Side-chain substitutions in a nanobody against a Strongyloidea DnaJ domain protein

The site on this target, a chaperone DnaJ C-terminal domain-containing protein from Strongyloidea, posed a mixed chemical problem. Its loops and strands placed hydrophobic side chains beside basic residues and exposed backbone, so a binder had to cover nonpolar surface without leaving polar groups unsatisfied. All structures and binding outcomes described here came from a predictive model and were not measured.

Target sequence: MFQDKPHKVFKREACDIRYIHRISLRDALCGCTVEVPTLVGPSTTLRLDSVKPNTVRRITGKGLPNPKAPGHYGDLIVQFEVEFPSKPITDPLQRDQLMRILPPLSHA

Starting nanobody: QVQLQESGGGLVQAGGSLRLSCAASGSSFRILETDWDRQAPGKQRELVATILINGSTDYADSVKGRFTISRDNAKNTVYLQMNSLKPEDTAVYYCNAAIYRGGYGLNDYWGQGTQVTVSS

Predicted structure:
Amino acid sequence: MFQDKPHKVFKREACDIRYIHRISLRDALCGCTVEVPTLVGPSTTLRLDSVKPNTVRRITGKGLPNPKAPGHYGDLIVQFEVEFPSKPITDPLQRDQLMRILPPLSHA
Amino acid sequence: QVQLQESGGGLVQAGGSLRLSCAASGSSFRILETDWDRQAPGKQRELVATILINGSTDYADSVKGRFTISRDNAKNTVYLQMNSLKPEDTAVYYCNAAIYRGGYGLNDYWGQGTQVTVSS
């Protein structure tokens, strides 16, 4: 089960570094500020108004040095994983509030 | 050169506690991620806990609420506090880390492992 097996969150992709940032559904919908660790120096701060499951933010030049192009660096690629609540929302009042706020399937 | 050394394993009765340590030694390195993995006989290696340079942590469902990962930056040491131990926790525990070094890039480093045995 993928839910029972955490995974590495920093991965090298050539000269790029992929950083997988876990974010709550609450923060994904309502916005947040995230601190992104970098290879050198202080963390970079990202302000996010909303996050979708396939949202990616690229921070230019914060990856690894490119040996084929001295002085050039790859990027830090921030990929988000949205964590849904572990407990179901069963309270009818809370469900009604969510249905008033969240849109139905957009195909209609 | 960066080396990871695990310690703190041993034999303990069910319900007991152990604290594992993973000490990083060397110079001019930055640890982005430290993980604890375990491997029981006849089973696949399982990642059980993660701590990132920014302090974020994550756990396998099988250990949530019982294990706590923490870090002492002054000592370059990551700890795994294991409480309410069960026979199913019996395994060799390995630390591994994603470590950045100027001139060497970002690489994974592994310790040699420490045995944890939980008797019923």
């Amino acid at each position: 089960m993928f839910q029972d097996k955490p995974h590495k969150v920093f991965k090298r992709e050539a000269c790029d570094i992929r950083y997988i940032h876990r974010i709550s559904l609450r923060d994904a919908l309502c916005g947040c500020t995230v601190e992104v660790p970098t290879l050198v120096g202080p963390s970079t701060t990202l302000r996010l108004d909303s996050v979708k499951p396939n949202t990616v933010r690229r921070i230019t030049g914060k990856g690894l040095p490119n040996p084929k192009a001295p002085g050039h660096y790859g990027d830090l690629i921030v990929q988000f994983e949205v964590e849904f609540p572990s407990k179901p929302i069963t309270d009818p009042l809370q469900r009604d509030q969510l249905m008033r706020i969240l849109p139905p399937l957009s195909h209609a | 050169q960066v080396q990871l050394q695990e310690s703190g394993g041993g034999l303990v009765q069910a319900g007991g506690s152990l604290r594992l340590s993973c000490a990083a030694s060397g110079s001019s390195f930055r640890i982005l991620e430290t993980d604890w993995d375990r491997q029981a006989p006849g089973k696949q290696r399982e990642l059980v806990a993660t701590i990132l340079i920014n302090g974020s942590t994550d756990y396998a469902d099988s250990v949530k609420g019982r294990f706590t990962i923490s870090r002492d930056n002054a000592k370059n040491t990551v700890y795994l506090q294991m409480n309410s131990l069960k026979p199913e926790d019996t395994a060799v525990y390995y630390c591994n880390a994603a470590i950045y070094r100027g001139g060497y890039g970002l690489n994974d480093y592994w310790g040699q492992g420490t045995q944890v045995t939980v008797s019923s």

Residues were numbered sequentially along each chain, not by an antibody scheme. Every substitution was made in the nanobody, on the best design so far, called the reference.

The first design carried N54M in CDR2, where asparagine had only grazed target Y19, E35 and P37. Predicted affinity increased, and this design became the reference. M54 packed against target P37, probably because a longer, nonpolar side chain suited the proline ring.

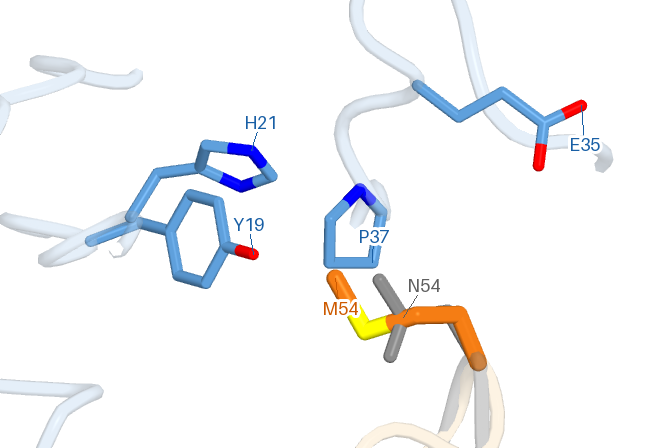
N54M with target Y19, H21, E35 and P37, showing the old side chain in gray, the new in orange and target residues in blue. Only one of the repeated predictions is pictured each time, with dashes for its possible hydrogen bonds; the text counts only contacts that most of the models share.

D35Y in CDR1 replaced a salt bridge partner of target K8, and the accompanying G105V in CDR3 replaced a glycine that skimmed target L64. Predicted affinity decreased sharply. The nanobody could not be placed reliably; added bulk at either position may have been responsible.

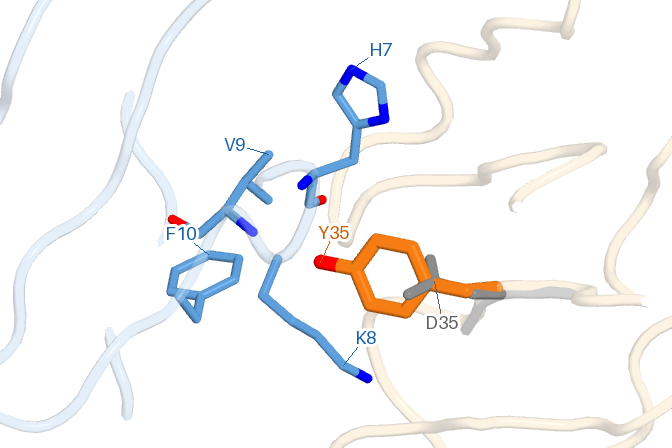
D35Y overlaid on the reference pose, with target H7 to F10.

L32A shortened a CDR1 leucine that rested on target F10, while D35E lengthened the acid paired with target K8. The result was a large decrease in predicted affinity, with no dependable binding geometry. Charge was conserved, which pointed to lost hydrophobic contact, a displaced carboxylate or both.

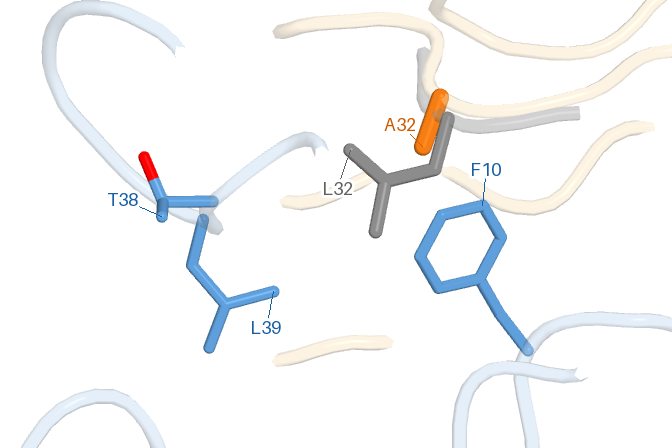
L32A overlaid on the reference pose, with target F10, T38 and L39.

I53L and M54R changed two CDR2 residues that both lay against target P37. Predicted affinity fell steeply, and the modelled complex was uncertain. Altered branching or a new charge could have disturbed the nonpolar contact around the proline.

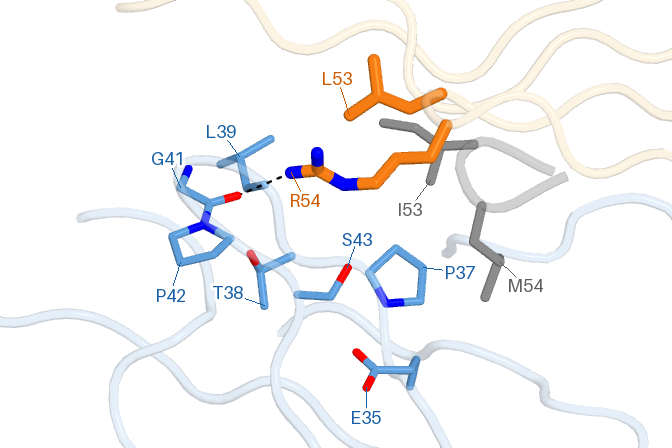
I53L and M54R near target E35, P37 and S43.

Another design combined L32I, E33D and L52M. L32 had touched target F10, and L52 in CDR2 target V9, while E33 in CDR1 lay against target K8 and V9 and hydrogen bonded to the backbone of V9 and F10. Predicted affinity decreased greatly, and no clear pose emerged. The shorter aspartate may have failed to reach the backbone, although its effect was not isolated.

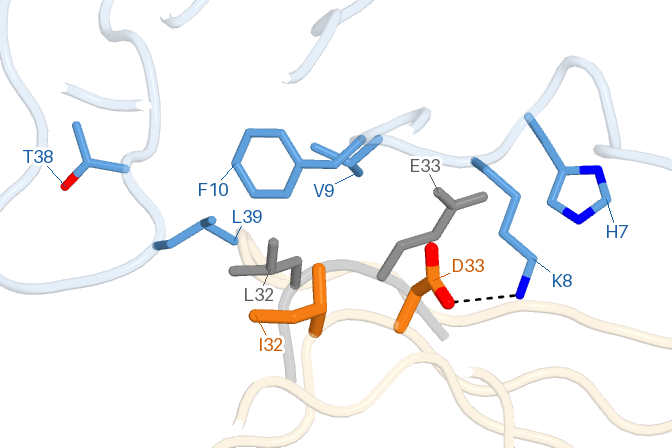
E33D and L32I with target H7 to F10, T38 and L39.

L32V, I53L and A97R altered residues that met target F10, P37 and, marginally, K8, respectively. A large drop in predicted affinity followed, leaving the new contacts unresolved. Poorer hydrophobic fit was one possible cause, and a CDR3 arginine near the target lysine was another.

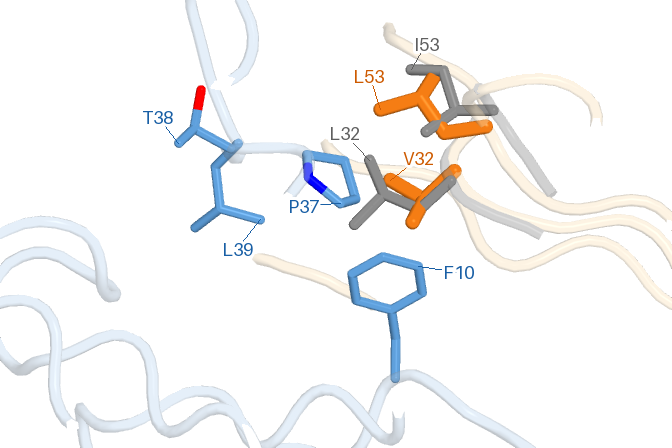
L32V and I53L overlaid on the reference pose, with target F10 and P37 to L39.

M54F was paired with Y100R. The methionine had contacted target P37, and the CDR3 tyrosine had covered target L39, V40 and L64. Predicted affinity was much lower, with no trustworthy pose. Arginine seemed a poor match for that hydrophobic patch, though the rigid phenylalanine may have contributed.

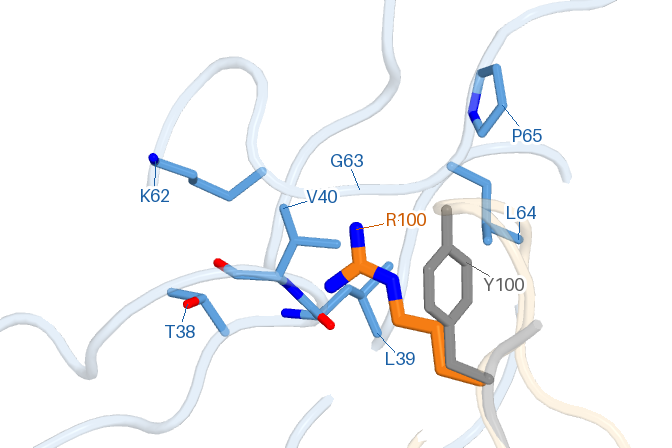
Y100R overlaid on the reference pose, near target L39, V40 and L64.

L52Y and G105L enlarged one residue that sat against target V9 and another that brushed target L64. Together they decreased predicted affinity severely. The binding orientation was uncertain, so crowding at either site remained only a plausible explanation.

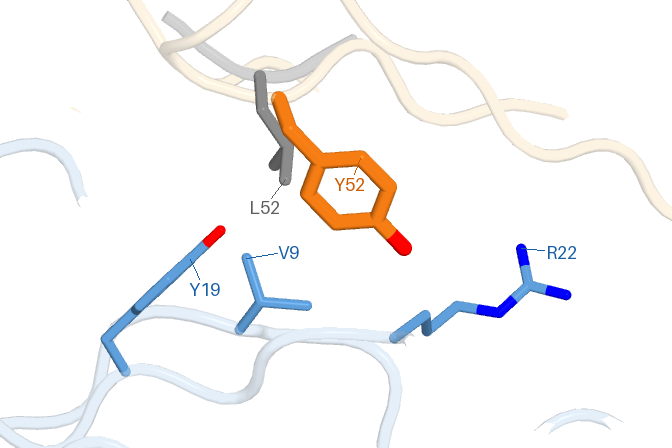
L52Y overlaid on the reference pose, with target V9, Y19 and R22.

E33I, made alone, replaced the glutamate that lay along target K8 and V9 and bonded to the backbone of V9 and F10. Predicted affinity dropped sharply, and no reliable complex formed in the model. Isoleucine is branched and its side chain cannot hydrogen bond, suggesting that this position needed a polar group able to reach the target backbone.

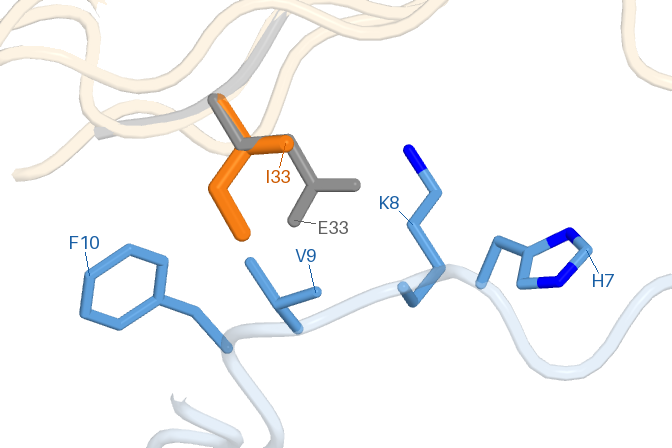
E33I overlaid on the reference pose, with target H7 to F10.

L32F, I53T and N96S changed the residues touching target F10 and P37 and a CDR3 asparagine hydrogen bonded to target K8. The decrease in predicted affinity was large. Without a credible pose, crowding by phenylalanine could not be distinguished from contacts lost by the two smaller residues.

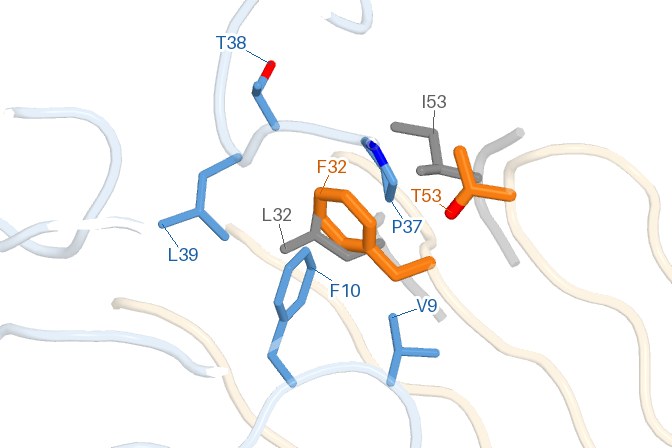
L32F and I53T with target V9, F10 and P37 to L39.

R30W, E33L and D35R all fell in CDR1. R30 had touched target L39 and hydrogen bonded to the backbone of T38, L39 and G41; E33 had bonded to the target backbone at V9 and F10, and D35 had paired with target K8. Predicted affinity decreased steeply, and the pose was undetermined. Lost hydrogen bonds and repulsion from the lysine were both plausible causes.

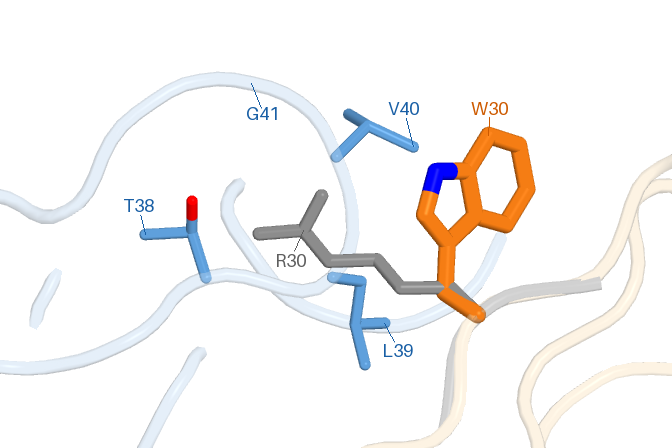
R30W overlaid on the reference pose, with target T38 to G41.

E33Q, M54R and D58N altered the glutamate at the target V9 and F10 backbone, the methionine on target P37, and a CDR2 aspartate salt bridged to target R22. This combination greatly reduced predicted affinity. No dependable contacts were available to show which of the three charge changes mattered.

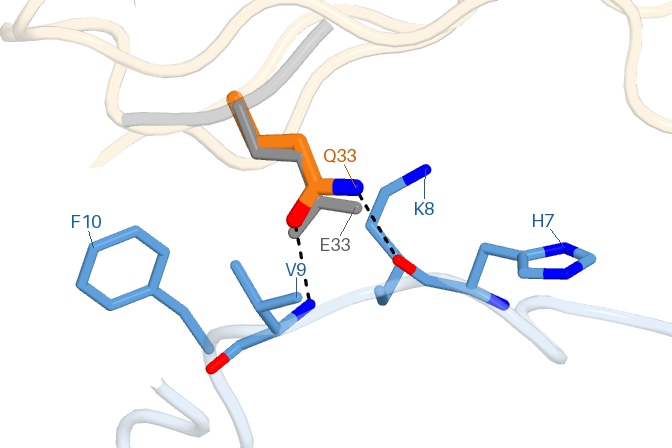
E33Q with target H7 to F10.

Y100H exchanged the ring spanning target L39, V40 and L64 for a smaller, more polar one. Predicted affinity decreased, so the N54M design remained the reference. H100 retained only the L39 contact, suggesting that tyrosine's value lay in covering the whole patch.

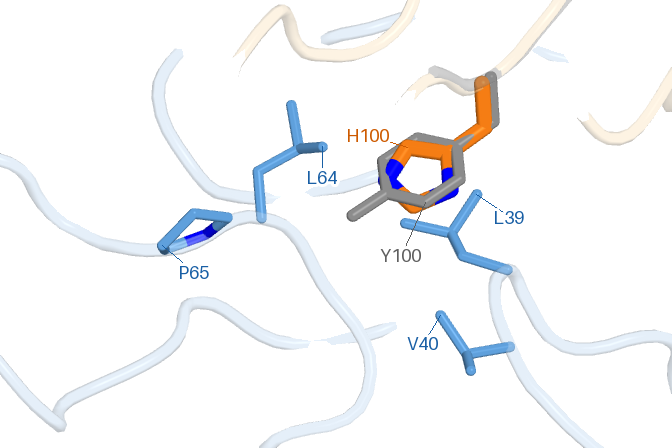
Y100H with target L39, V40, L64 and P65.

D58S replaced the aspartate paired with target R22, and A98V enlarged a CDR3 alanine that scarcely reached target K8. The pair increased predicted affinity, and both were carried forward. S58 only grazed R22, but V98 packed against K8 and nanobody M54 gained contact with target S43. The added packing may have outweighed the lost salt bridge, since ion pairs often contribute little after shedding their water.

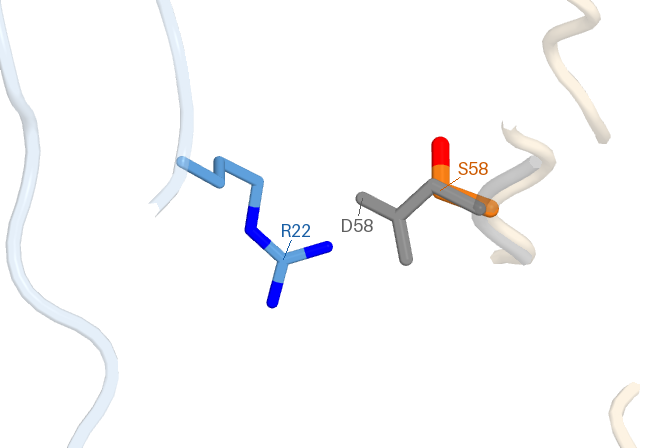
D58S with target R22.

D35M replaced the acid bridged to target K8, while G102R changed a CDR3 glycine with no consistent target contact. Predicted affinity rose, making this the new reference. M35 lay against K8, nanobody V98 lost its contact with that lysine, and R102 found no steady partner. Methionine may have suited the lysine's hydrocarbon stem while nanobody D108 paired with its charge, but an indirect effect of R102 could not be excluded.

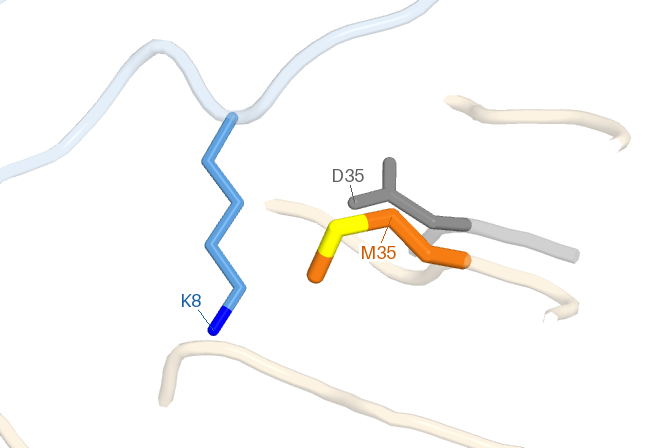
D35M with target K8.

L52F and S58A changed the leucine against target V9 and the serine, which now lightly touched target P6. Predicted affinity fell far below that of the reference, and the pose was unreliable. As with tyrosine, an aromatic ring at position 52 may have been too bulky, although neither was tested alone.

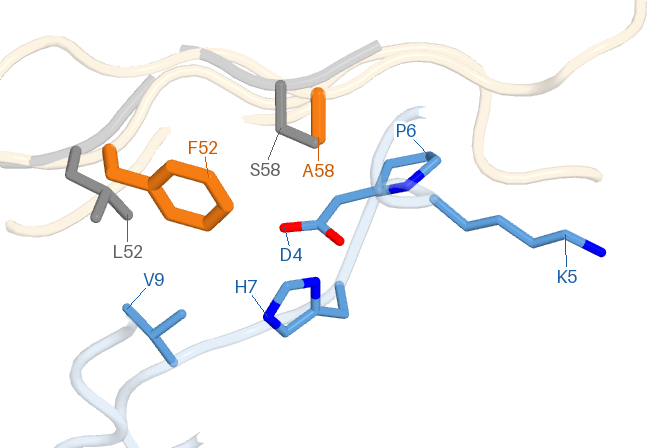
S58A and L52F with target D4 to H7 and V9.

E33Q was then made by itself, at a glutamate that touched target K8, V9 and F10 and bonded to the backbone of the latter two. An increase in predicted affinity brought it into the reference. Q33 lay against K8 and hydrogen bonded to the backbone of target H7 and V9. Glutamine keeps glutamate's reach but can donate as well as accept hydrogen bonds, which probably suited this backbone. The earlier decrease involving E33Q therefore likely reflected its companion substitutions or the different reference.

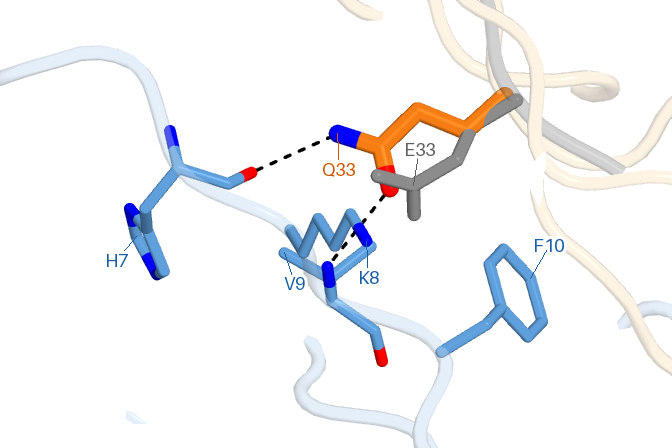
E33Q beside target H7, K8, V9 and F10.

R30P replaced the arginine that rested on target L39 and bonded to the backbone of target T38 and G41. It caused a large decrease in predicted affinity. P30 hardly reached L39, and nanobody Y100 lost target V40. Nanobody L32, M54 and Y100 gained contacts with target L39, Y19 and P65, respectively, but these apparently could not offset the missing hydrogen bonds or proline's constraint on the loop.

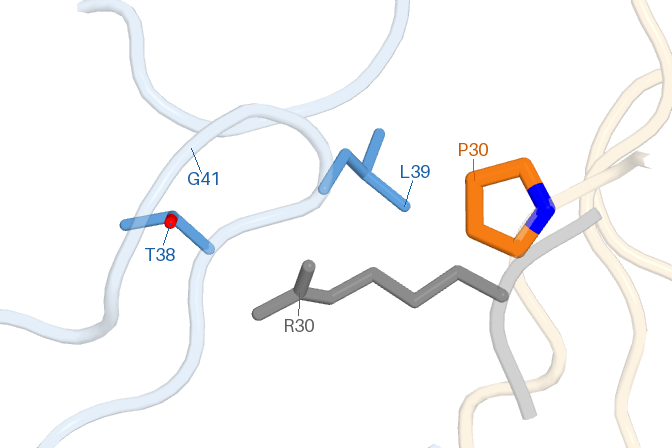
R30P with target T38, L39 and G41.

L52I changed the branching of the residue on target V9, while Y104E and N107D placed acids at CDR3 positions lacking stable target contacts. Predicted affinity increased, and all three were kept. I52 packed against target Y19, E104 came just within reach of target R12, and D107 had no regular partner. Either the new packing or attraction to this basic site could have helped; the contacts did not settle which.

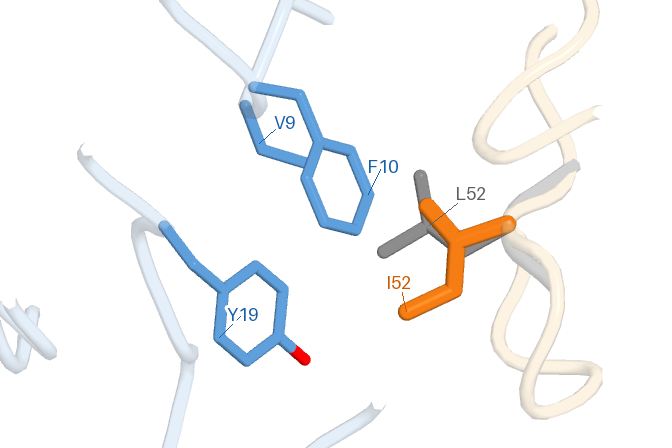
L52I with target V9, F10 and Y19.

That design was the best overall, carrying E33Q, D35M, L52I, N54M, D58S, A98V, G102R, Y104E and N107D. Its predicted affinity was far higher than that of the starting nanobody, and its interface was modelled with confidence.

Final nanobody: QVQLQESGGGLVQAGGSLRLSCAASGSSFRILQTMWDRQAPGKQRELVATIIIMGSTSYADSVKGRFTISRDNAKNTVYLQMNSLKPEDTAVYYCNAVIYRRGEGLDDYWGQGTQVTVSS

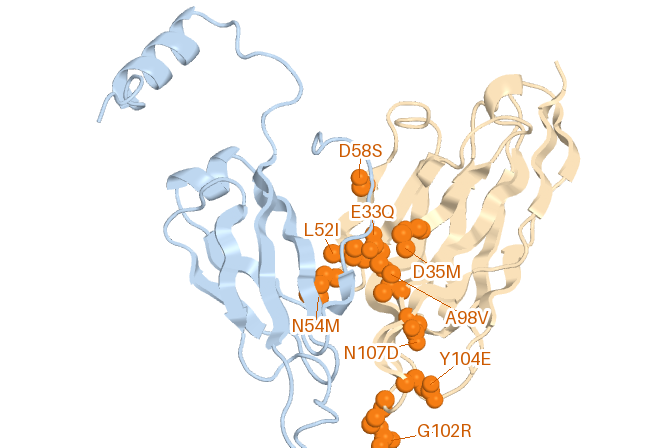
The final complex, with the target in pale blue, the nanobody in pale orange and side chains that differ from the start as orange spheres.

The predictions favored a binder that met the target's exposed backbone with long polar side chains: R30 at target T38 and G41, and Q33 at target H7 and V9. Around these they favored aliphatic packing, with L32 on target F10, I52 on Y19, I53 and M54 on P37, and the untested L106 on I17, together with the broad ring of Y100 across target L39, V40 and L64. Target K8 was flanked in the final model by M35 and, once again, V98, and kept its salt bridge to D108, whereas the acids at nanobody positions 35 and 58 proved dispensable.

Single substitutions argued against proline at nanobody position 30, isoleucine at 33 and histidine at 100. Less certainly, because they appeared only in combinations, the predictions also disfavored replacing L32 or I53, aromatic rings at 52, arginine at 54 and larger residues in place of G105.